Interviewer: What chemical problem does this site on SigV, an RNA polymerase sigma factor from Eubacteriales, pose?

Designer: It mixes aromatic and aliphatic side chains with charged ones, so a binder must cover greasy surface without stranding a charge away from water. All structures and binding outcomes here are computed, not measured.

Interviewer: The target sequence is: MKKTQKMEDLTAGIILDEYESLYRMAYTYVRNESDAMDIVQESAYKAITKCQTVKPRYLKTWIYRITINTAIDLIRKNKKEVIGIEDYEYGAEDSYQDFDTLDALNVLSPREKQVIVLRFFEDMKLAEIAEILNENLNSVKSVLYRSLKKLKTELTEGEEHYEQ

The starting minibinder, 92 residues long, is: VSPKAREDLHKYARKILQRLLALLGSLGPGEKEVKKKTKRLIIAIILVLAVIMDEDKEFTEEIYKEQAAKADEIKAGLDELIAAHKEYVANN

Here is the predicted structure of the unmutated complex.
């Protein structure tokens, strides 16, 4: 029995079992059904073609990391459209009053959000994040510190609701 | 906290983050109060994870000193939301 075929079968099985979760996670990044479906499909393709580089124990987490990376690439691509404002007017508040599921992190800039998600949601080490984002380690560390301080402030100021 | 307990808590907290993110994405416009509490809990868990993972001792000491009295509240809030989430899933 070939190791290549066994790993591809395991990877395909995980994708089929986790498809809805992968889709929801992608949707939280892009807020667009078509883009989220494209991300999951591209992530499945990447996972099947690259699964030989991963130990079977880590396949599930690795598939989620691929999905996040693919979503972040799309976000980064769309971020370059900041000079084009049509997306805001088109899907103001995400076409509809649909809510951005990463809205909890909206106090953060897009890069800060990327670092927080990769570090804490995907459990990537800072060195790995630096490689993914093509940044040096000190830059990623600085972004992380700013992100955590912003989140601390956001949590503290939100408490006024309970004290009144 | 022992290294094993720290690793176990990190994995558990990460699972909860994923589930809270999915919950947040499934909530409709009329569920603003639940969304607000879910967002706050996501932030609180990220801050707890930053302390647990010991990302920067200077930063984690700063967080610990400022939030030491709130650490039990954050843990209790996490436990409460986890229980509510389990009941929601079990009933739907």
């Amino acid at each position: 029995m070939k190791k290549t075929q066994k790993m591809e079968d395991l990877t395909a099985g995980i994708i089929l079992d986790e498809y809805e979760s992968l889709y929801r996670m992608a949707y939280t990044y892009v807020r667009n059904e078509s883009d989220a479906m494209d991300i999951v499909q591209e992530s499945a393709y990447k996972a099947i073609t690259k699964c030989q580089t991963v130990k079977p124990r880590y396949l599930k987490t690795w598939i989620y990391r691929i999905t996040i990376n693919t979503a972040i690439d799309l976000i980064r691509k769309n971020k370059k459209e900041v000079i084009g404002i049509e997306d805001y007017e088109y899907g103001a508040e995400d076409s509809y009053q649909d809510f951005d599921t990463l809205d909890a992190l909206n106090v953060l800039s897009p890069r800060e959000k990327q670092v927080i998600v990769l570090r804490f949601f995907e459990d990537m080490k800072l060195a790995e994040i630096a490689e993914i984002l093509n940044e040096n380690l000190n830059s990623v560390k600085s972004v992380l510190y700013r992100s955590l301080k912003k989140l601390k402030t956001e949590l503290t100021e939100g408490e006024e609701h309970y004290e009144q | 906290v022992s290294p094993k307990a720290r690793e176990d808590l990190h994995k558990y907290a990460r699972k909860i983050l994923q589930r809270l993110l999915a919950l947040l994405g499934s909530l409709g416009p009329g569920e603003k109060e639940v969304k607000k509490k879910t967002k706050r809990l996501i932030i609180a868990i990220i801050l707890v994870l930053a302390v647990i993972m010991d990302e920067d001792k200077e930063f984690t000491e700063e967080i610990y000193k400022e939030q030491a009295a709130k650490a039990d509240e954050i843990k209790a809030g996490l436990d409460e939301l986890i229980a509510a989430h389990k009941e929601y899933v079990a009933n739907n």

What happens with A50P, E62S and E66L?

Designer: This candidate is predicted to bind worse than the start, which remains the running best. The binder's Ala50, in helix 2, originally rests against target Phe120 and Leu148, while Glu62 and Glu66 in helix 3 form salt bridges with target Lys152. The candidate has no reliable placement, so its contacts are unknown. Proline could distort the helix, and neither serine nor leucine can pair with a charge.

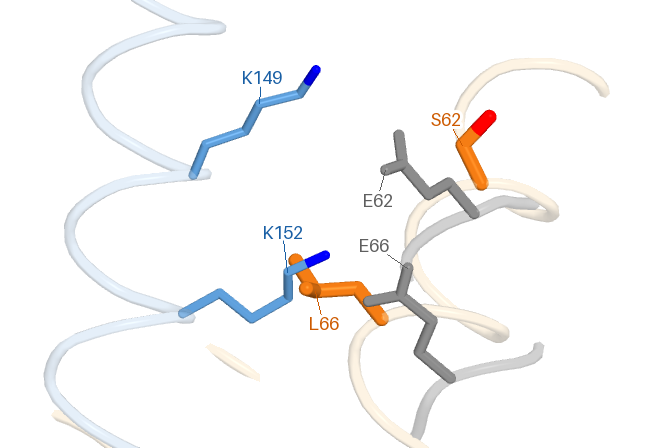
E66L and E62S near target Lys149 and Lys152, with old side chains gray, new ones orange and target residues blue. In every panel, a dashed line is a polar contact in that particular model; the text follows the consensus of the predictions, so the two can differ.

Interviewer: How about K36L, R40D and I46N?

Designer: Predicted affinity decreases, and the binding arrangement becomes uncertain. All three lie in helix 2. Lys36 has no steady partner, but Arg40 hydrogen-bonds to the backbone of target Leu155 and lies against Glu159, which might repel aspartate. Ile46 sits among target Ile116, Phe120, Phe121 and Leu151, where asparagine would probably give up water for little return.

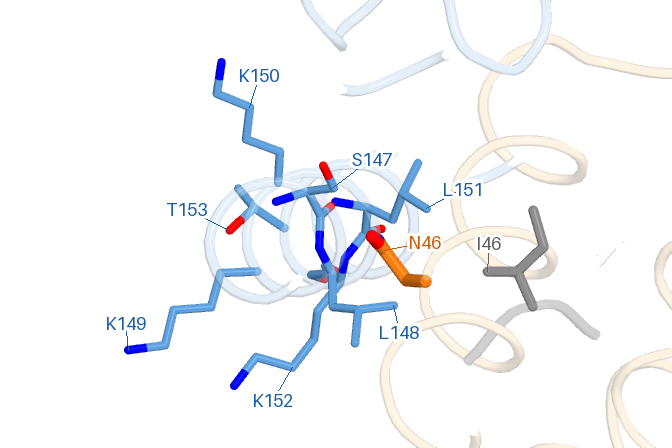
I46N beside target Leu148, Leu151 and Lys152.

Interviewer: And R14W, K36L and E62A?

Designer: The set is predicted to be neutral, so the start stays. In helix 1, Arg14 forms a salt bridge with target Asp123 and a hydrogen bond to the Phe121 backbone. Tryptophan loses the bridge, keeps the backbone bond and leans on target Arg24 and Phe121. Ala62 gives up the Lys152 bridge and only grazes target Tyr145, and Leu36 finds no partner. Either those bridges are dispensable here or the new packing compensates.

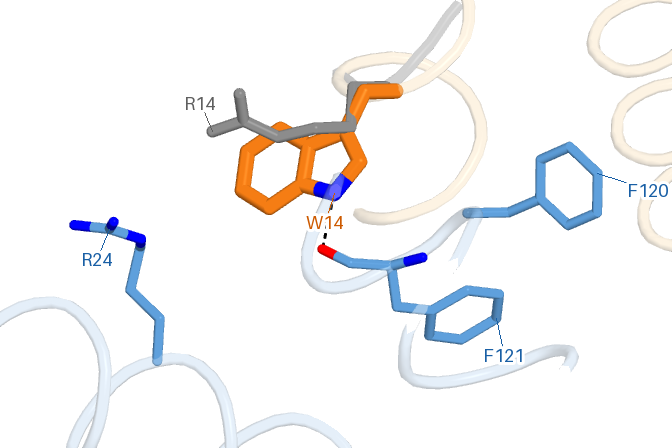
R14W with target Arg24, Phe120 and Phe121.

Interviewer: What do R40I, I42L and A50Y do?

Designer: They are predicted to be harmful together, with no dependable bound structure. Isoleucine cannot make Arg40's side-chain hydrogen bond, leucine reshapes the residue touching target Ala104, and tyrosine may crowd target Phe120 and Leu148. I can't separate these effects.

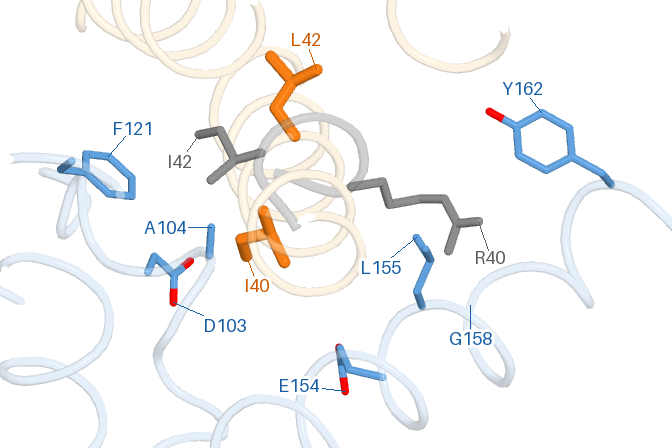
R40I and I42L near target Ala104, Phe121 and Leu155.

Interviewer: Take K15E, G28L and E55D.

Designer: Predicted affinity increases greatly, and this becomes the running best. Position 15 in helix 1 and position 28 in a loop have no steady target contact before or after. In another loop, the shorter Asp55 loses Glu55's salt bridge to target Arg119 and its packing on Arg119 and Leu144.

Elsewhere, the binder's Arg14 gains a hydrogen bond to the target's Phe120 backbone, Leu17 packs against that residue, and Met53's backbone bonds to Arg119. Meanwhile binder Ile46 leaves Ile116 and Leu151, and Asp56 stops packing against Tyr145. The binder may settle differently around Phe120, but the changed residues' own contacts don't explain the gain.

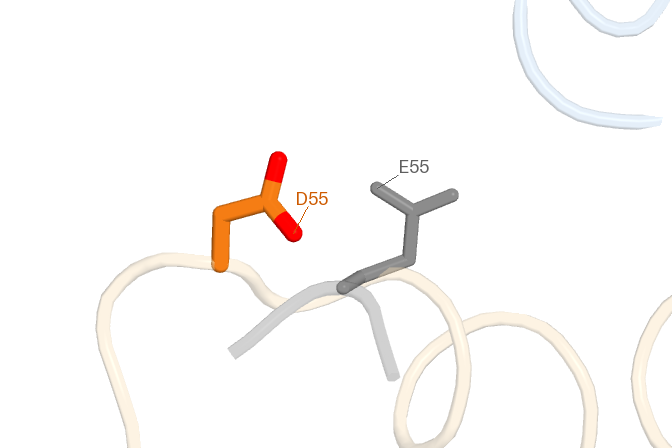
E55D, with no target residue near enough to be drawn.

Interviewer: On that background, what about Q18M, K70A and G77E?

Designer: Predicted affinity is essentially unchanged, and they aren't kept. Gln18 in helix 1 hydrogen-bonds to the backbone of target Phe121, whereas methionine merely brushes that residue, so the bond appears expendable. Positions 70 and 77, in helix 3, have no lasting target contact in either design.

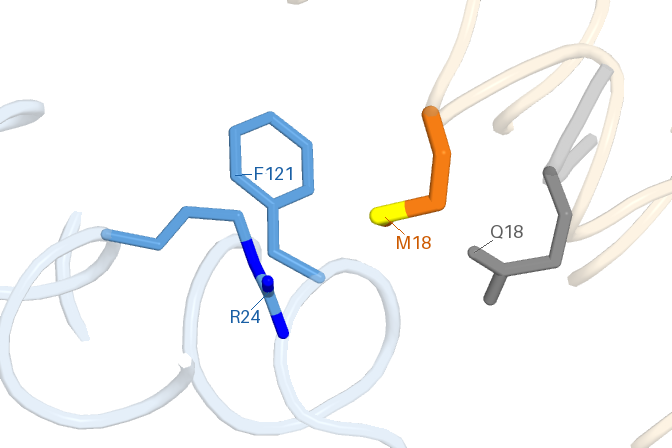
Q18M beside target Arg24 and Phe121.

Interviewer: How does the candidate with R14K, A50S and D56F fare?

Designer: It is predicted to bind far worse, and its placement is unreliable. Lysine keeps Arg14's charge but lacks the broad guanidinium group that spans the target's Phe120 and Phe121 backbone and Asp123. Serine brings a hydroxyl to Ala50's nonpolar contact, and phenylalanine removes loop residue Asp56's salt bridge with target Lys141. Any of these could contribute.

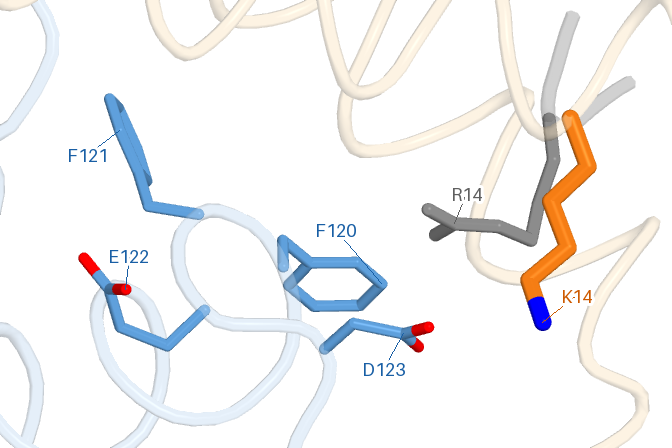
R14K near target Phe120, Phe121, Glu122 and Asp123.

Interviewer: Suppose the changes are L17V, I43Y and M53L.

Designer: The modelled interface deteriorates sharply, leaving no trustworthy structure. In the running best, Leu17 touches target Phe120 and Phe121, while in helix 2 Ile43 meets Leu151 and Leu155, and Met53 lies along Arg119 and Phe120. The replacements are all largely hydrophobic, so I suspect shape: valine is shorter, tyrosine bulkier, and leucine branched where methionine is slender.

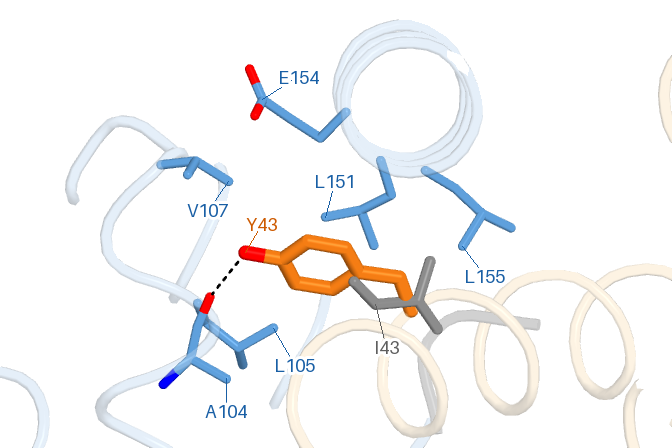
I43Y among target Ala104, Leu151 and Leu155.

Interviewer: What comes of R14E, I43V and I46M?

Designer: The combination is predicted to be strongly deleterious, with no convincing binding mode. Glutamate would face target Asp123 with a like charge and cannot donate the backbone hydrogen bonds that arginine does, or the one tryptophan retains. Valine shortens the reach toward target Leu151 and Leu155, and methionine puts a more flexible chain against Phe120. The charge reversal is a plausible cause, though never isolated.

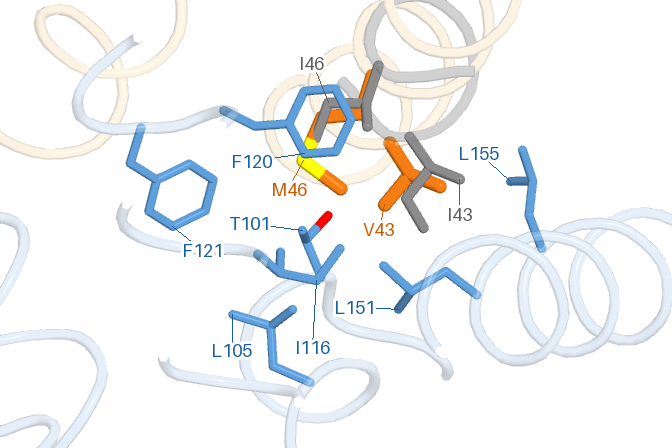
I46M and I43V near target Phe120, Phe121, Leu151 and Leu155.

Interviewer: Where do L24I, K35S and K39N lead?

Designer: The modelled interface improves, making this the running best. In helix 1, Leu24 touches target Asp100 and Thr101; Ile24 keeps the Thr101 contact and adds a hydrogen bond to it through its own backbone. In helix 2, Lys35 and Lys39 give up salt bridges to target Asp100 and Asp103. Ser35 hardly reaches Asp100, but Asn39 hydrogen-bonds to the backbone of Asp103 and Ala104, and binder Ile43 now packs against Ala104 too. A short amide may suit this stretch better than a long, mobile lysine, although the credit belongs to the set.

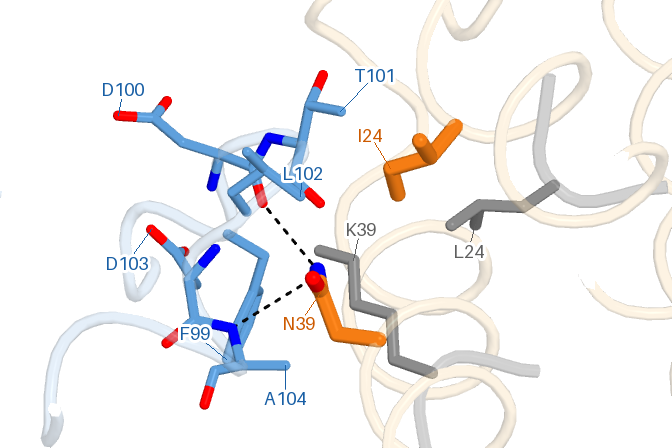
K39N and L24I along target Asp100, Thr101, Asp103 and Ala104.

Interviewer: From there, what about N39H, A50L and D54F?

Designer: Predicted affinity decreases steeply, and the docking is uncertain. Histidine's ring may not reproduce Asn39's hydrogen-bond geometry, and leucine needs more room than Ala50 beside target Phe120. Loop residue Asp54 only skims target Tyr145, so phenylalanine there might remain exposed.

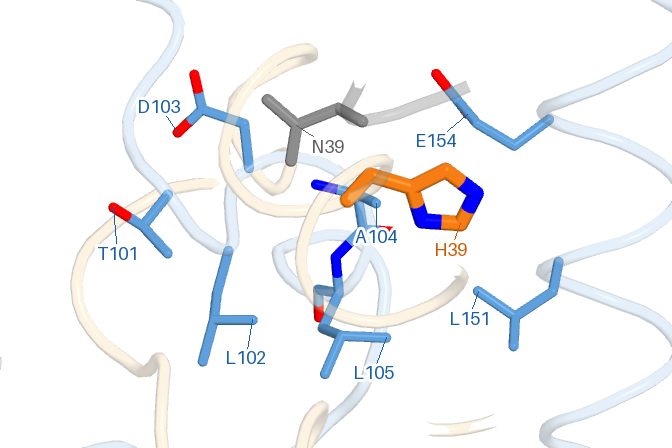
N39H near target Asp103 and Ala104.

Interviewer: And N39L, I42S and I46R?

Designer: This candidate is predicted to bind much worse, without a credible placement. Leucine has no amide to bond with the target backbone, and arginine brings a charge to where Ile46 meets target Phe120 and Phe121. Ile42 has no steady target contact by now, though serine could weaken helix 2 itself.

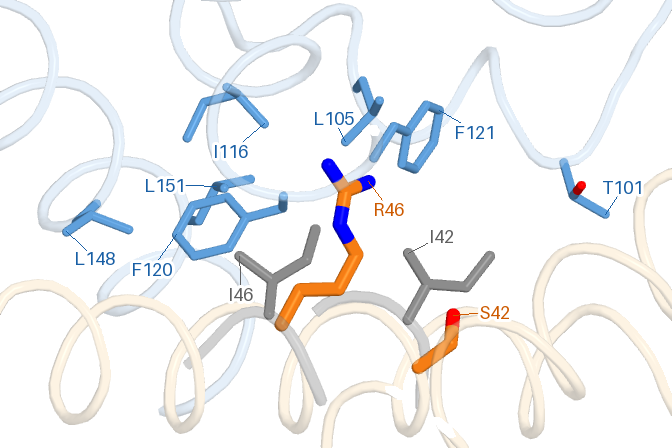
I46R and I42S near target Ile116, Phe120 and Phe121.

Interviewer: Consider I24L, E33Q and L47R.

Designer: Together they are predicted to be very harmful, and no clear bound arrangement emerges. Leucine at 24 restores a residue that earlier designs accommodate, and Glu33 in helix 2 scarcely contacts target Tyr162. My suspicion falls on Leu47, further along that helix: it packs against target Lys152, and arginine would set two positive charges side by side.

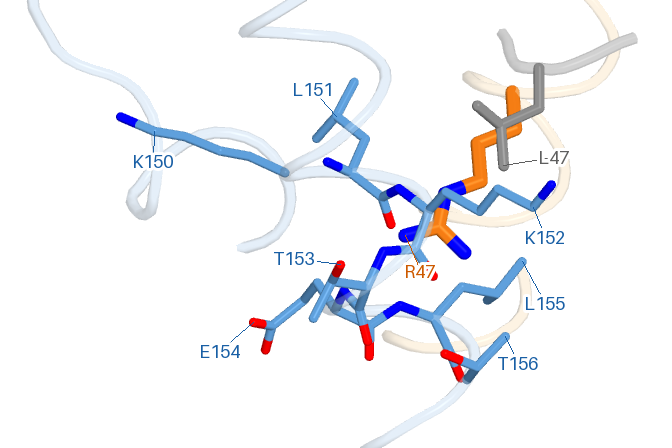
L47R beside target Leu151, Lys152 and Leu155.

Interviewer: What is the effect of K36M, I46L and M53Q?

Designer: They are predicted to be harmless but bring no clear gain, so the running best stands. Met36 loses the hydrogen bond and packing that Lys36 now has with target Tyr162. Leu46 covers target Phe120 and Phe121 as isoleucine does. Gln53 preserves Met53's packing on Arg119 and Phe120 and its backbone bond to Arg119, suggesting that a long, slender side chain matters more there than sulfur.

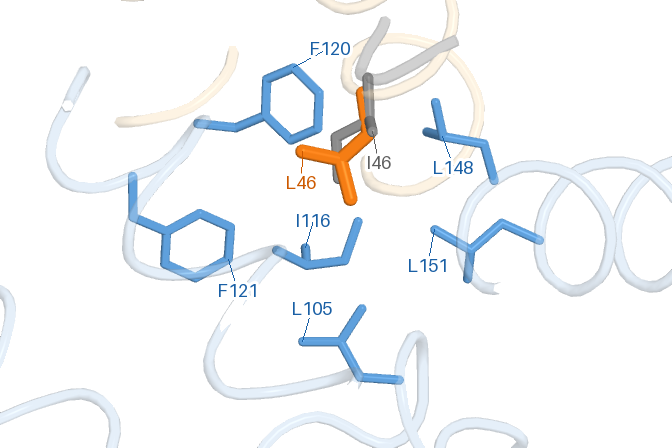
I46L with target Phe120, Phe121 and Leu151.

Interviewer: How about N39P, R40H and L49Y?

Designer: The modelled interface deteriorates greatly. Pro39 still touches target Ala104 but loses Asn39's hydrogen bonds, and may strain the helix. His40 stays against target Leu155 without Arg40's bond to its backbone or contact with Gly158. In the same helix, Tyr49 keeps Leu49's packing on target Phe120 and adds a hydrogen bond to Asp123, which apparently cannot offset the losses.

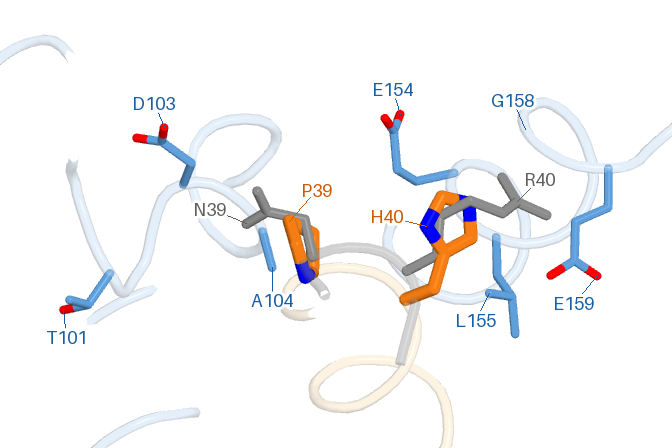
N39P and R40H near target Asp103, Ala104, Leu155 and Gly158.

Interviewer: Which design is best overall?

Designer: The one carrying K15E, L24I, G28L, K35S, K39N and E55D. It has a confidently modelled interface and is predicted to bind far better than the start.

Its sequence is: VSPKAREDLHKYAREILQRLLALIGSLLPGEKEVSKKTNRLIIAIILVLAVIMDDDKEFTEEIYKEQAAKADEIKAGLDELIAAHKEYVANN

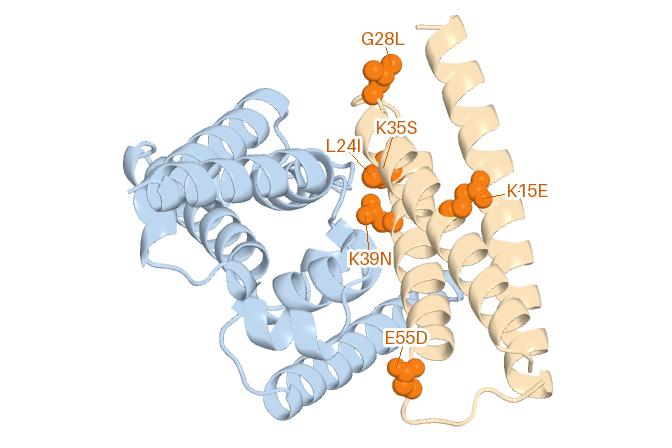
The final complex, with the target pale blue, the binder pale orange and side chains that differ from the start as orange spheres.

Interviewer: What does this target want from a binder?

Designer: The predictions favor a closely fitted nonpolar core: binder Leu17, Leu21, Leu49 and isoleucine or leucine at 46 against target Phe120 and Phe121, Ala50 by Phe120 and Leu148, Ile43 by Leu151 and Leu155, and Leu47 along Lys152. Methionine or glutamine fits at 53.

Around that core, they favor hydrogen bonds to the target's backbone from binder Arg14, Asn39 and Arg40, with Ile24 against target Thr101 and Asp56 paired with target Lys141. Several other salt bridges disappear with no net predicted cost.

They disfavor proline in helix 2, polar or charged residues at 46, like charges facing each other, and reshaping 43 or replacing Ala50. Since every candidate combines changes, each single-position preference remains an inference.